Scientist: The target is the transcriptional regulatory protein PcoR from Gammaproteobacteria.

Target sequence: MQRILIVEDEQKTGRYLQQGLVEEGYQADLFNNGRDGLGAASKGQYDLIILDVMLPFLDGWQIISALRESGHEEPVLFLTAKDNVRDKVKGLELGADDYLIKPFDFTELVARVRTYCAGHARRPQQSAPSPI

Starting minibinder: MSEEDRELARQLIRVLERFLRRLERMIRDPRLSPSVRARAQADYIIAQELLRSLKRFAGSDDGDDDEEELYELAEKVADLILRFARAIQ

The predicted pose of the binder on its target:
Amino acid sequence: MQRILIVEDEQKTGRYLQQGLVEEGYQADLFNNGRDGLGAASKGQYDLIILDVMLPFLDGWQIISALRESGHEEPVLFLTAKDNVRDKVKGLELGADDYLIKPFDFTELVARVRTYCAGHARRPQQSAPSPI
Amino acid sequence: MSEEDRELARQLIRVLERFLRRLERMIRDPRLSPSVRARAQADYIIAQELLRSLKRFAGSDDGDDDEEELYELAEKVADLILRFARAIQ
Repeated sequence: MQRILIVEDEQKTGRYLQQGLVEEGYQADLFNNGRDGLGAASKGQYDLIILDVMLPFLDGWQIISALRESGHEEPVLFLTAKDNVRDKVKGLELGADDYLIKPFDFTELVARVRTYCAGHARRPQQSAPSPI
Repeated sequence: MSEEDRELARQLIRVLERFLRRLERMIRDPRLSPSVRARAQADYIIAQELLRSLKRFAGSDDGDDDEEELYELAEKVADLILRFARAIQ
């Protein structure tokens, strides 16, 4: 069972994501603040991290920076409130893999999740680092 | 050009240069499928053109009227990189 970390402080959005992904057959851990989210990501082995940009205590930018600096390379999908090119560029510079703009269709979310969690069926070169 | 816009331009150049280095490695990696390498080759050409446009933009002085062009370049850079990531899965 593939494991997904969700870091999202909006209760409705977090539960929507978690419940929907569980119904699709994933294990989904939900945290509602950046500090606890970073702690979980640092200790757990997740197949994908879904990360809101705006979070209390540590924001999404700080979390991805800390994860990449400590050698975590799990795929990161950012959630953003607007199609804001400055945020997209910043996230790409910090090592994010993709974005999803709120509000989003659950079908679009699942497509992204399947894409980034499908590593076993189409295994890339394991030691080919490629932070953008 | 405002300082925020100068920072965006610097970020775009850094992001594109890192992307180009990644594409170069992928083009030469025999473990990757031919279709992935071919896509990396195609997008390398596009990324180089965008980088040249950004450097010409950054080398020309200035004026607030350049802001719209900078944001268009930013969108093209982000779209290129994200489309590439989705295409090679």

All structures and binding effects discussed here are computed, and none is measured.

The first trial is A78V/Q89N. Binder A78, in helix 3, only grazes target K88 and L92, while the terminal Q89 rests against target T115. What happens?

Colleague: Predicted binding is greatly improved, and this becomes the template. V78 sits firmly against target K88 and L92, and N89 stays on T115. The binder shifts, losing its E75 salt bridge to target K88 and its L82 contact with target L92. Valine plausibly fills space that alanine left empty, but neither mutation can be credited alone.

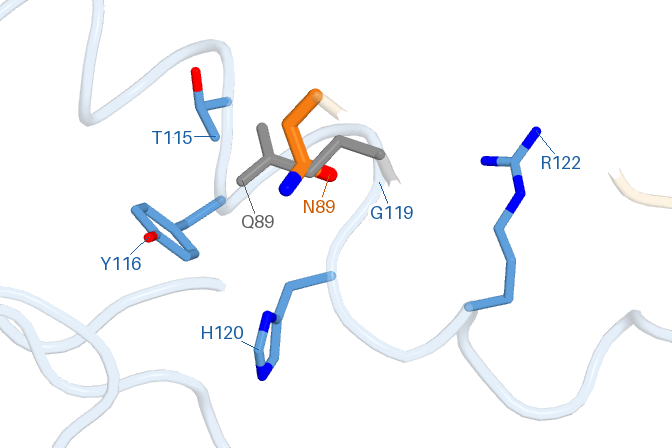
Q89N near target T115 and Y116, with the old side chain gray, the new one orange and target residues blue. These views use one predicted model apiece and draw its polar contacts as dashes; the text counts only contacts that most of the models share.

Scientist: What about A85D/R86K in helix 3? Binder A85 lightly touches target T115 and Y116. Binder R86 forms a salt bridge with target D98 and lies against the like-charged R112.

Colleague: The pair is predicted to be deleterious, so the template stays. K86 keeps the bridge and remains near target R112, though less closely packed. D85 puts a negative charge beside target D97. Repulsion there could contribute, as could losing the arginine.

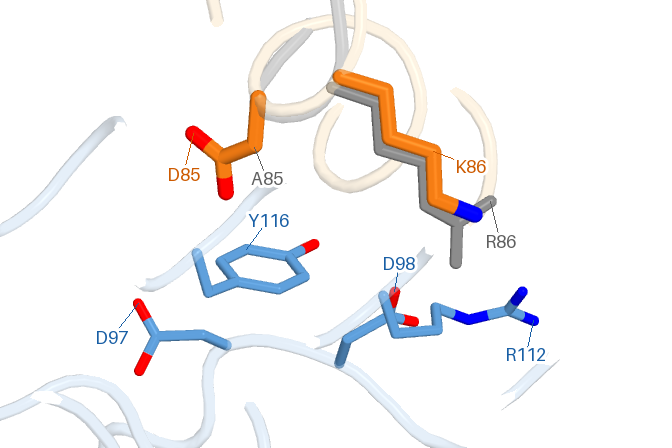
A85D/R86K near target D97, D98, R112 and Y116, with the old binder overlaid on the new pose.

Scientist: Next is E75G/I81V, also in helix 3. Binder E75 leans on target V85, and I81 on target L92.

Colleague: Predicted binding is essentially unchanged, and the pair is not kept. G75 hardly reaches target V85, while V81 still meets L92. Unless the effects cancel, the glutamate adds little and a smaller hydrophobic residue suffices at 81.

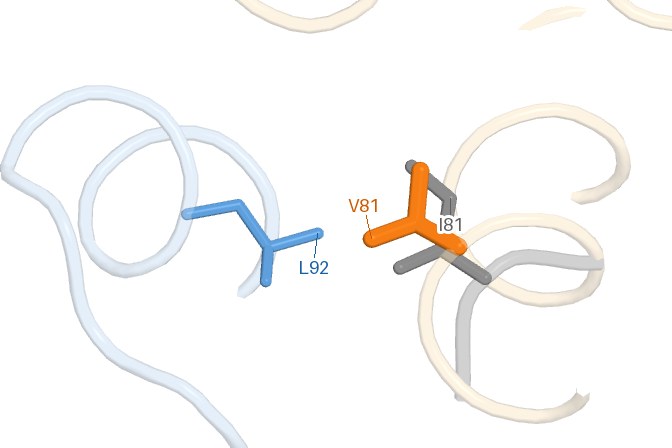
I81V beside target L92.

Scientist: And Y71L? This helix 3 tyrosine contacts target V85 and hydrogen-bonds to target R86.

Colleague: It is expected to enhance affinity and joins the template. L71 only brushes those residues, while binder E67 gains a salt bridge to target R86. Removing the bulky ring may let the neighborhood settle, but the contacts don't clearly explain the gain.

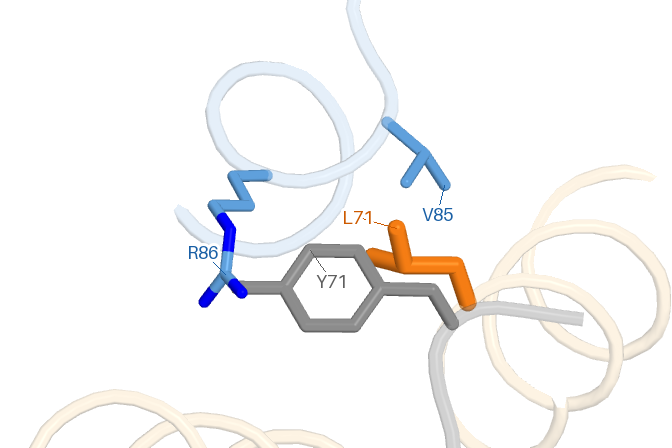
Y71L beside target V85 and R86.

Scientist: In this template, binder L82 in helix 3 lies against target D98. How does L82G fare?

Colleague: The calculation strongly disfavors it, and the leucine stays. G82 has no lasting target contact. Binder E4 gains a backbone hydrogen bond with target R86, and E75 regains its bridge to target K88, but these don't compensate. Glycine probably leaves a gap and may also weaken the helix.

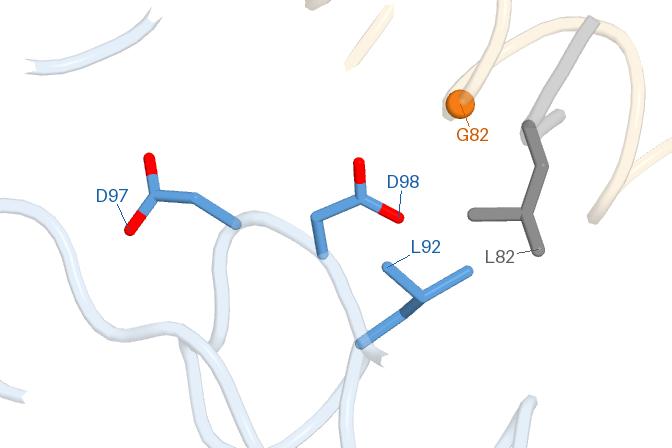
L82G near target L92, D97 and D98.

Scientist: Then comes Q11E/I81F. Binder Q11, in helix 1, rests on target E93 and hydrogen-bonds to it, while I81 contacts target L92.

Colleague: Together they are predicted to destabilize the complex severely, so both are dropped. E11 sets an acid against target E93, and F81 still touches L92. The E4 backbone bond appears, but binder A85 and N89 lose target Y116 and T115, respectively. Charge repulsion and a bulky ring lifting the helix end are both plausible causes.

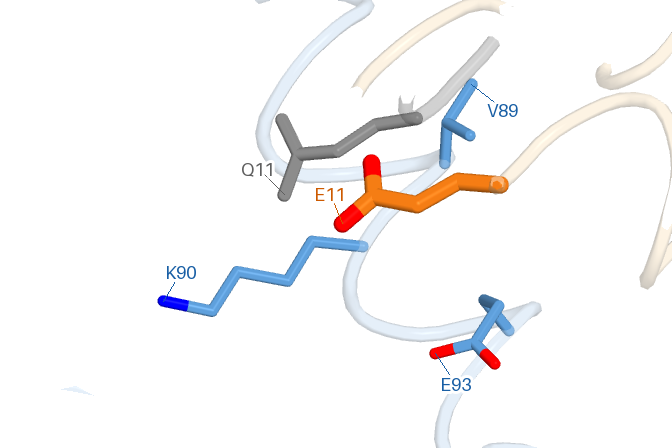
Q11E near target V89, K90 and E93.

Scientist: E4D/E67T changes the neighbors of target R86. Binder E4 touches it from helix 1, and E67 forms its salt bridge from helix 3. What is the effect?

Colleague: The combination is predicted to be neutral and is not carried forward. D4 makes a backbone hydrogen bond with target R86, T67 only skims it, and binder A85 loses target Y116. The E67 bridge may be dispensable, although D4 could be masking a cost.

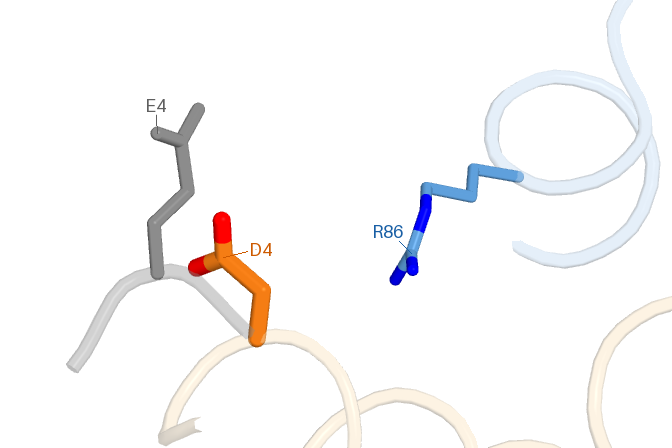
E4D beside target R86.

Scientist: What does L82D do to the leucine that sits against target D98?

Colleague: It is expected to reduce affinity sharply, and the template is retained. The binder has no reliable predicted placement, so I can't describe new contacts. An aspartate close to target D97 and D98 would probably be repelled, and it offers little nonpolar surface.

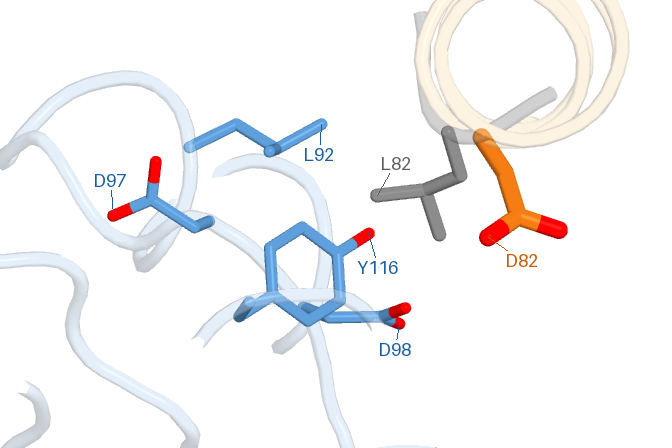
L82D near target L92, D97, D98 and Y116, with the variant overlaid on the earlier design's pose.

Scientist: Binder R14, in helix 1, forms a salt bridge with target E93. What about R14K?

Colleague: Predicted binding stays about the same, and the template keeps arginine. K14 preserves the bridge and lies against target E93, and the E4 backbone bond appears again. Either positive side chain seems to serve here.

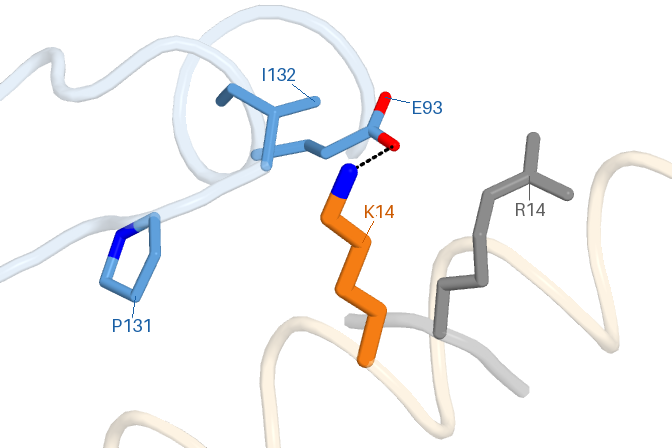
R14K with target E93, P131 and I132.

Scientist: Now R86N, replacing the binder arginine that pairs with target D98 near target R112.

Colleague: Predicted binding is greatly reduced, so it is set aside. N86 makes no persistent target contact, and gaining the E4 backbone bond doesn't make up for that. Asparagine likely lacks both the reach and the charge to engage target D98.

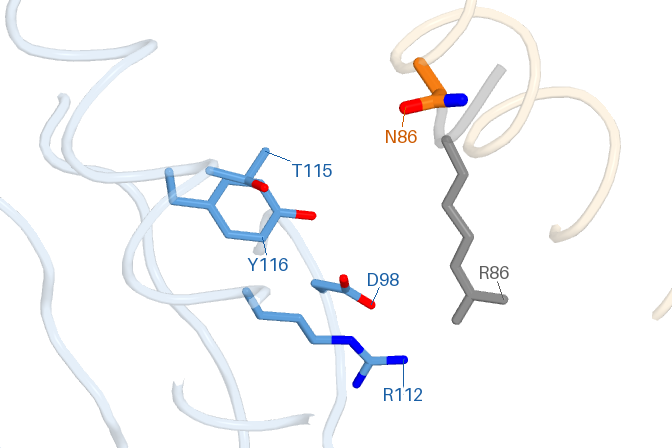
R86N near target D98, R112, T115 and Y116.

Scientist: And R86K alone, at that same binder partner of target D98?

Colleague: It is predicted to be strongly deleterious, and arginine remains. K86 loses the bridge while staying near the positive target R112. Binder L82 and A85 also lose target D98 and Y116, respectively, although the E4 bond forms. Lysine did hold the bridge alongside A85D on an earlier template, but that pair was disfavored too. Charge alone seems insufficient, and arginine's broad guanidinium group may fit this site better.

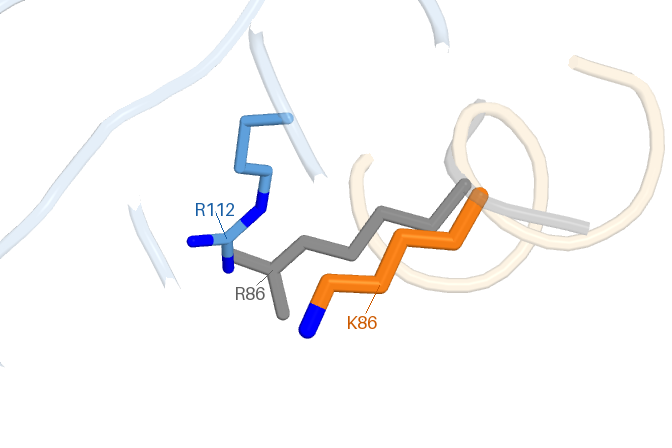
R86K near target R112, with the old binder overlaid on the new pose.

Scientist: V78I adds one carbon where binder V78 meets target K88 and L92. How does that go?

Colleague: The calculation disfavors it, so valine stays. I78 contacts target V85, K88 and V89 but gives up L92, and binder A74 loses target V85. The space appears to suit valine, with the longer branch disturbing the fit around it.

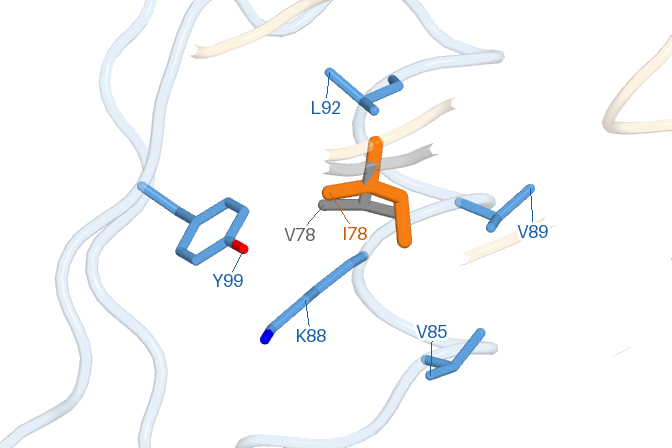
V78I among target V85, K88, V89, L92 and Y99.

Scientist: Next is Q11E/L12F in helix 1. Binder Q11 hydrogen-bonds to target E93, and L12 sits against target V89.

Colleague: A large loss of affinity is expected, and neither is kept. The calculation cannot place this binder with confidence. Both pairs containing Q11E fare badly, consistent with repulsion from target E93, but each also adds a phenylalanine that could cause crowding.

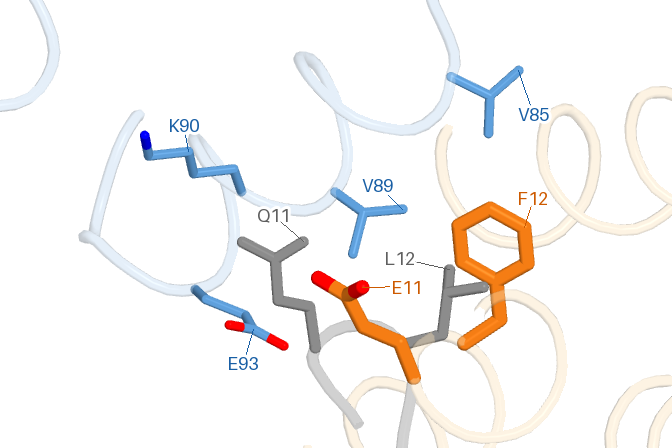
Q11E/L12F near target V85, V89, K90 and E93.

Scientist: Binder A85 nestles against target Y116 in this template. What does A85V give?

Colleague: It is predicted to destabilize the complex, so alanine is retained. V85 still contacts target Y116, but binder I81 loses target L92. A branched side chain may prop the helix away from the surface. A preference for small size would also fit the earlier pair containing A85D.

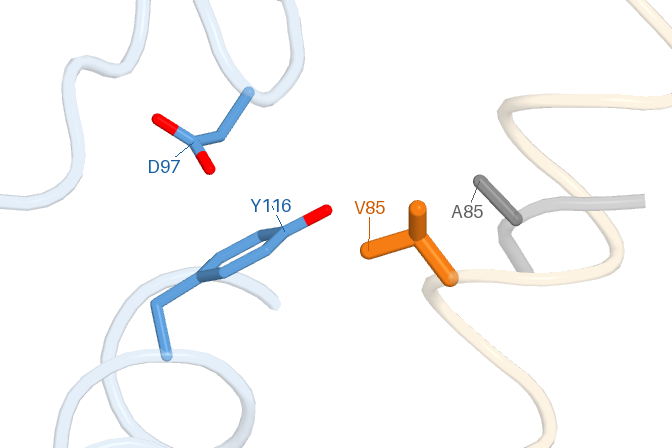
A85V near target D97 and Y116.

Scientist: What about L8Q/E75V? Binder L8, in helix 1, covers target R86 and V89, and E75 touches target V85.

Colleague: Predicted binding is much reduced, leaving the template as it is. The pose moves, with Q8 just grazing target R86 and V75 just grazing target V85. Binder D5 loses its salt bridge to target R86, and R18 no longer lies against target E93. Since glycine at 75 was tolerated in another pair, I suspect the loss of the hydrophobic L8, though that isn't isolated.

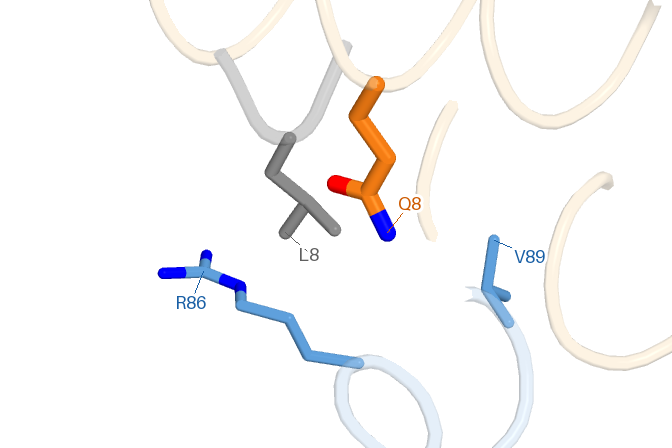
L8Q near target R86 and V89.

Scientist: L82V returns to the binder leucine resting on target D98. What is the prediction?

Colleague: It is predicted to be beneficial and enters the template. V82 contacts target L92 and Y99 instead. Binder V78 gains target V89, N89 gains target Y116, and the E4 backbone bond forms, while binder V15 loses target L92. A compact hydrophobic group seems to seat the helix better than leucine, while supplying the nonpolar contact that glycine and aspartate cannot.

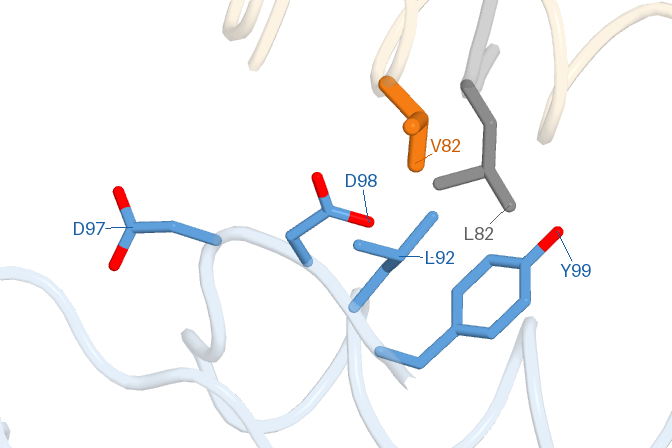
L82V among target L92, D97, D98 and Y99.

Scientist: Then P30R, in a binder loop with no regular target contact?

Colleague: Predicted binding is about unchanged, and it isn't adopted. R30 doesn't engage the target either, probably because the loop is too far away.

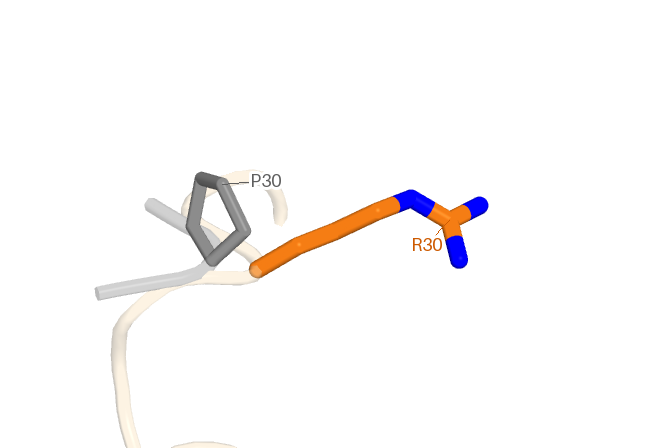
P30R, with no target residue close enough to draw.

Scientist: And R56A? That binder arginine is in helix 2 and has no stable contact with the target.

Colleague: The calculation shows no real preference, so the template stands. A56 also stays clear of the target, suggesting that this side chain contributes little to the interface.

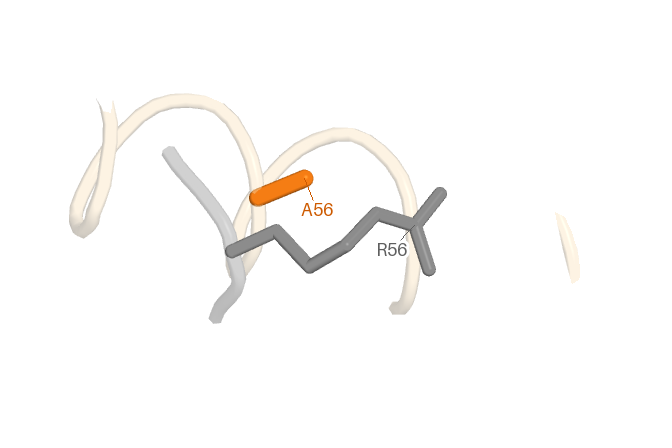
R56A, with no target residue near enough to show.

Scientist: What about E67T by itself, at the binder glutamate bridging to target R86?

Colleague: It is predicted to be neutral and is left out. T67 makes only glancing contact with target R86. This agrees with E4D/E67T and suggests that the bridge adds little, so it probably doesn't explain the benefit of Y71L.

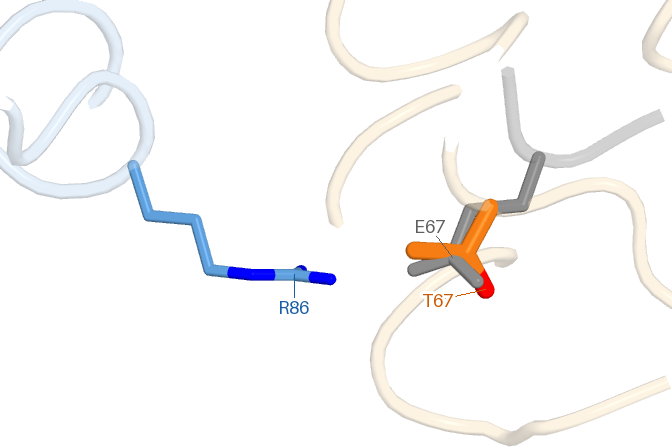
E67T beside target R86.

Scientist: Which design comes out best overall?

Colleague: The one carrying Y71L/A78V/L82V/Q89N. Its predicted binding is far better than the starting design's, and its interface is modelled with confidence.

Final sequence: MSEEDRELARQLIRVLERFLRRLERMIRDPRLSPSVRARAQADYIIAQELLRSLKRFAGSDDGDDDEEELLELAEKVVDLIVRFARAIN

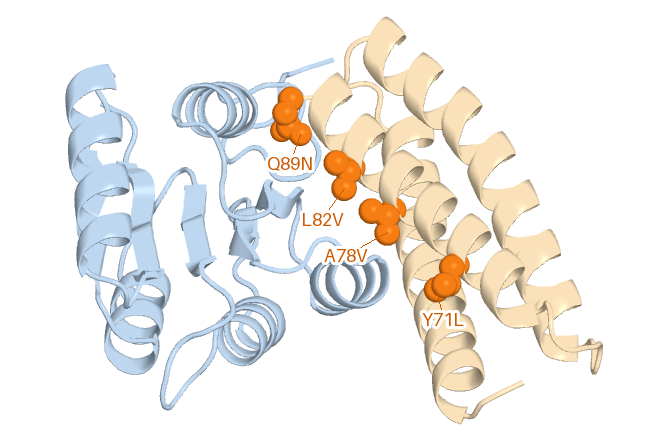
The final complex, with the target pale blue, the binder pale orange and side chains that differ from the start as orange spheres.

Scientist: So what does this target want from a binder?

Colleague: The predictions favor closely fitting hydrophobic side chains along target V85, V89, L92 and Y99. In binder helix 3, that means valine at 78 and 82, isoleucine or probably valine at 81, and a small alanine at 85 against target Y116. Leucine is preferred to tyrosine at 71. Binder position 86 favors arginine facing target D98, with neither lysine nor asparagine an adequate substitute.

In helix 1, the favored designs keep L8 and L12 on target V89, and meet target E93 with a neutral Q11 and a positive residue at 14, though the evidence for 8, 11 and 12 comes only from paired mutations. Binder positions 30, 56 and 67 tolerate the changes tried.

The predictions argue against glycine at 82, extra bulk at 78 or 85, and acidic side chains facing the target's own acids, most clearly at 82 and possibly at 11 and 85.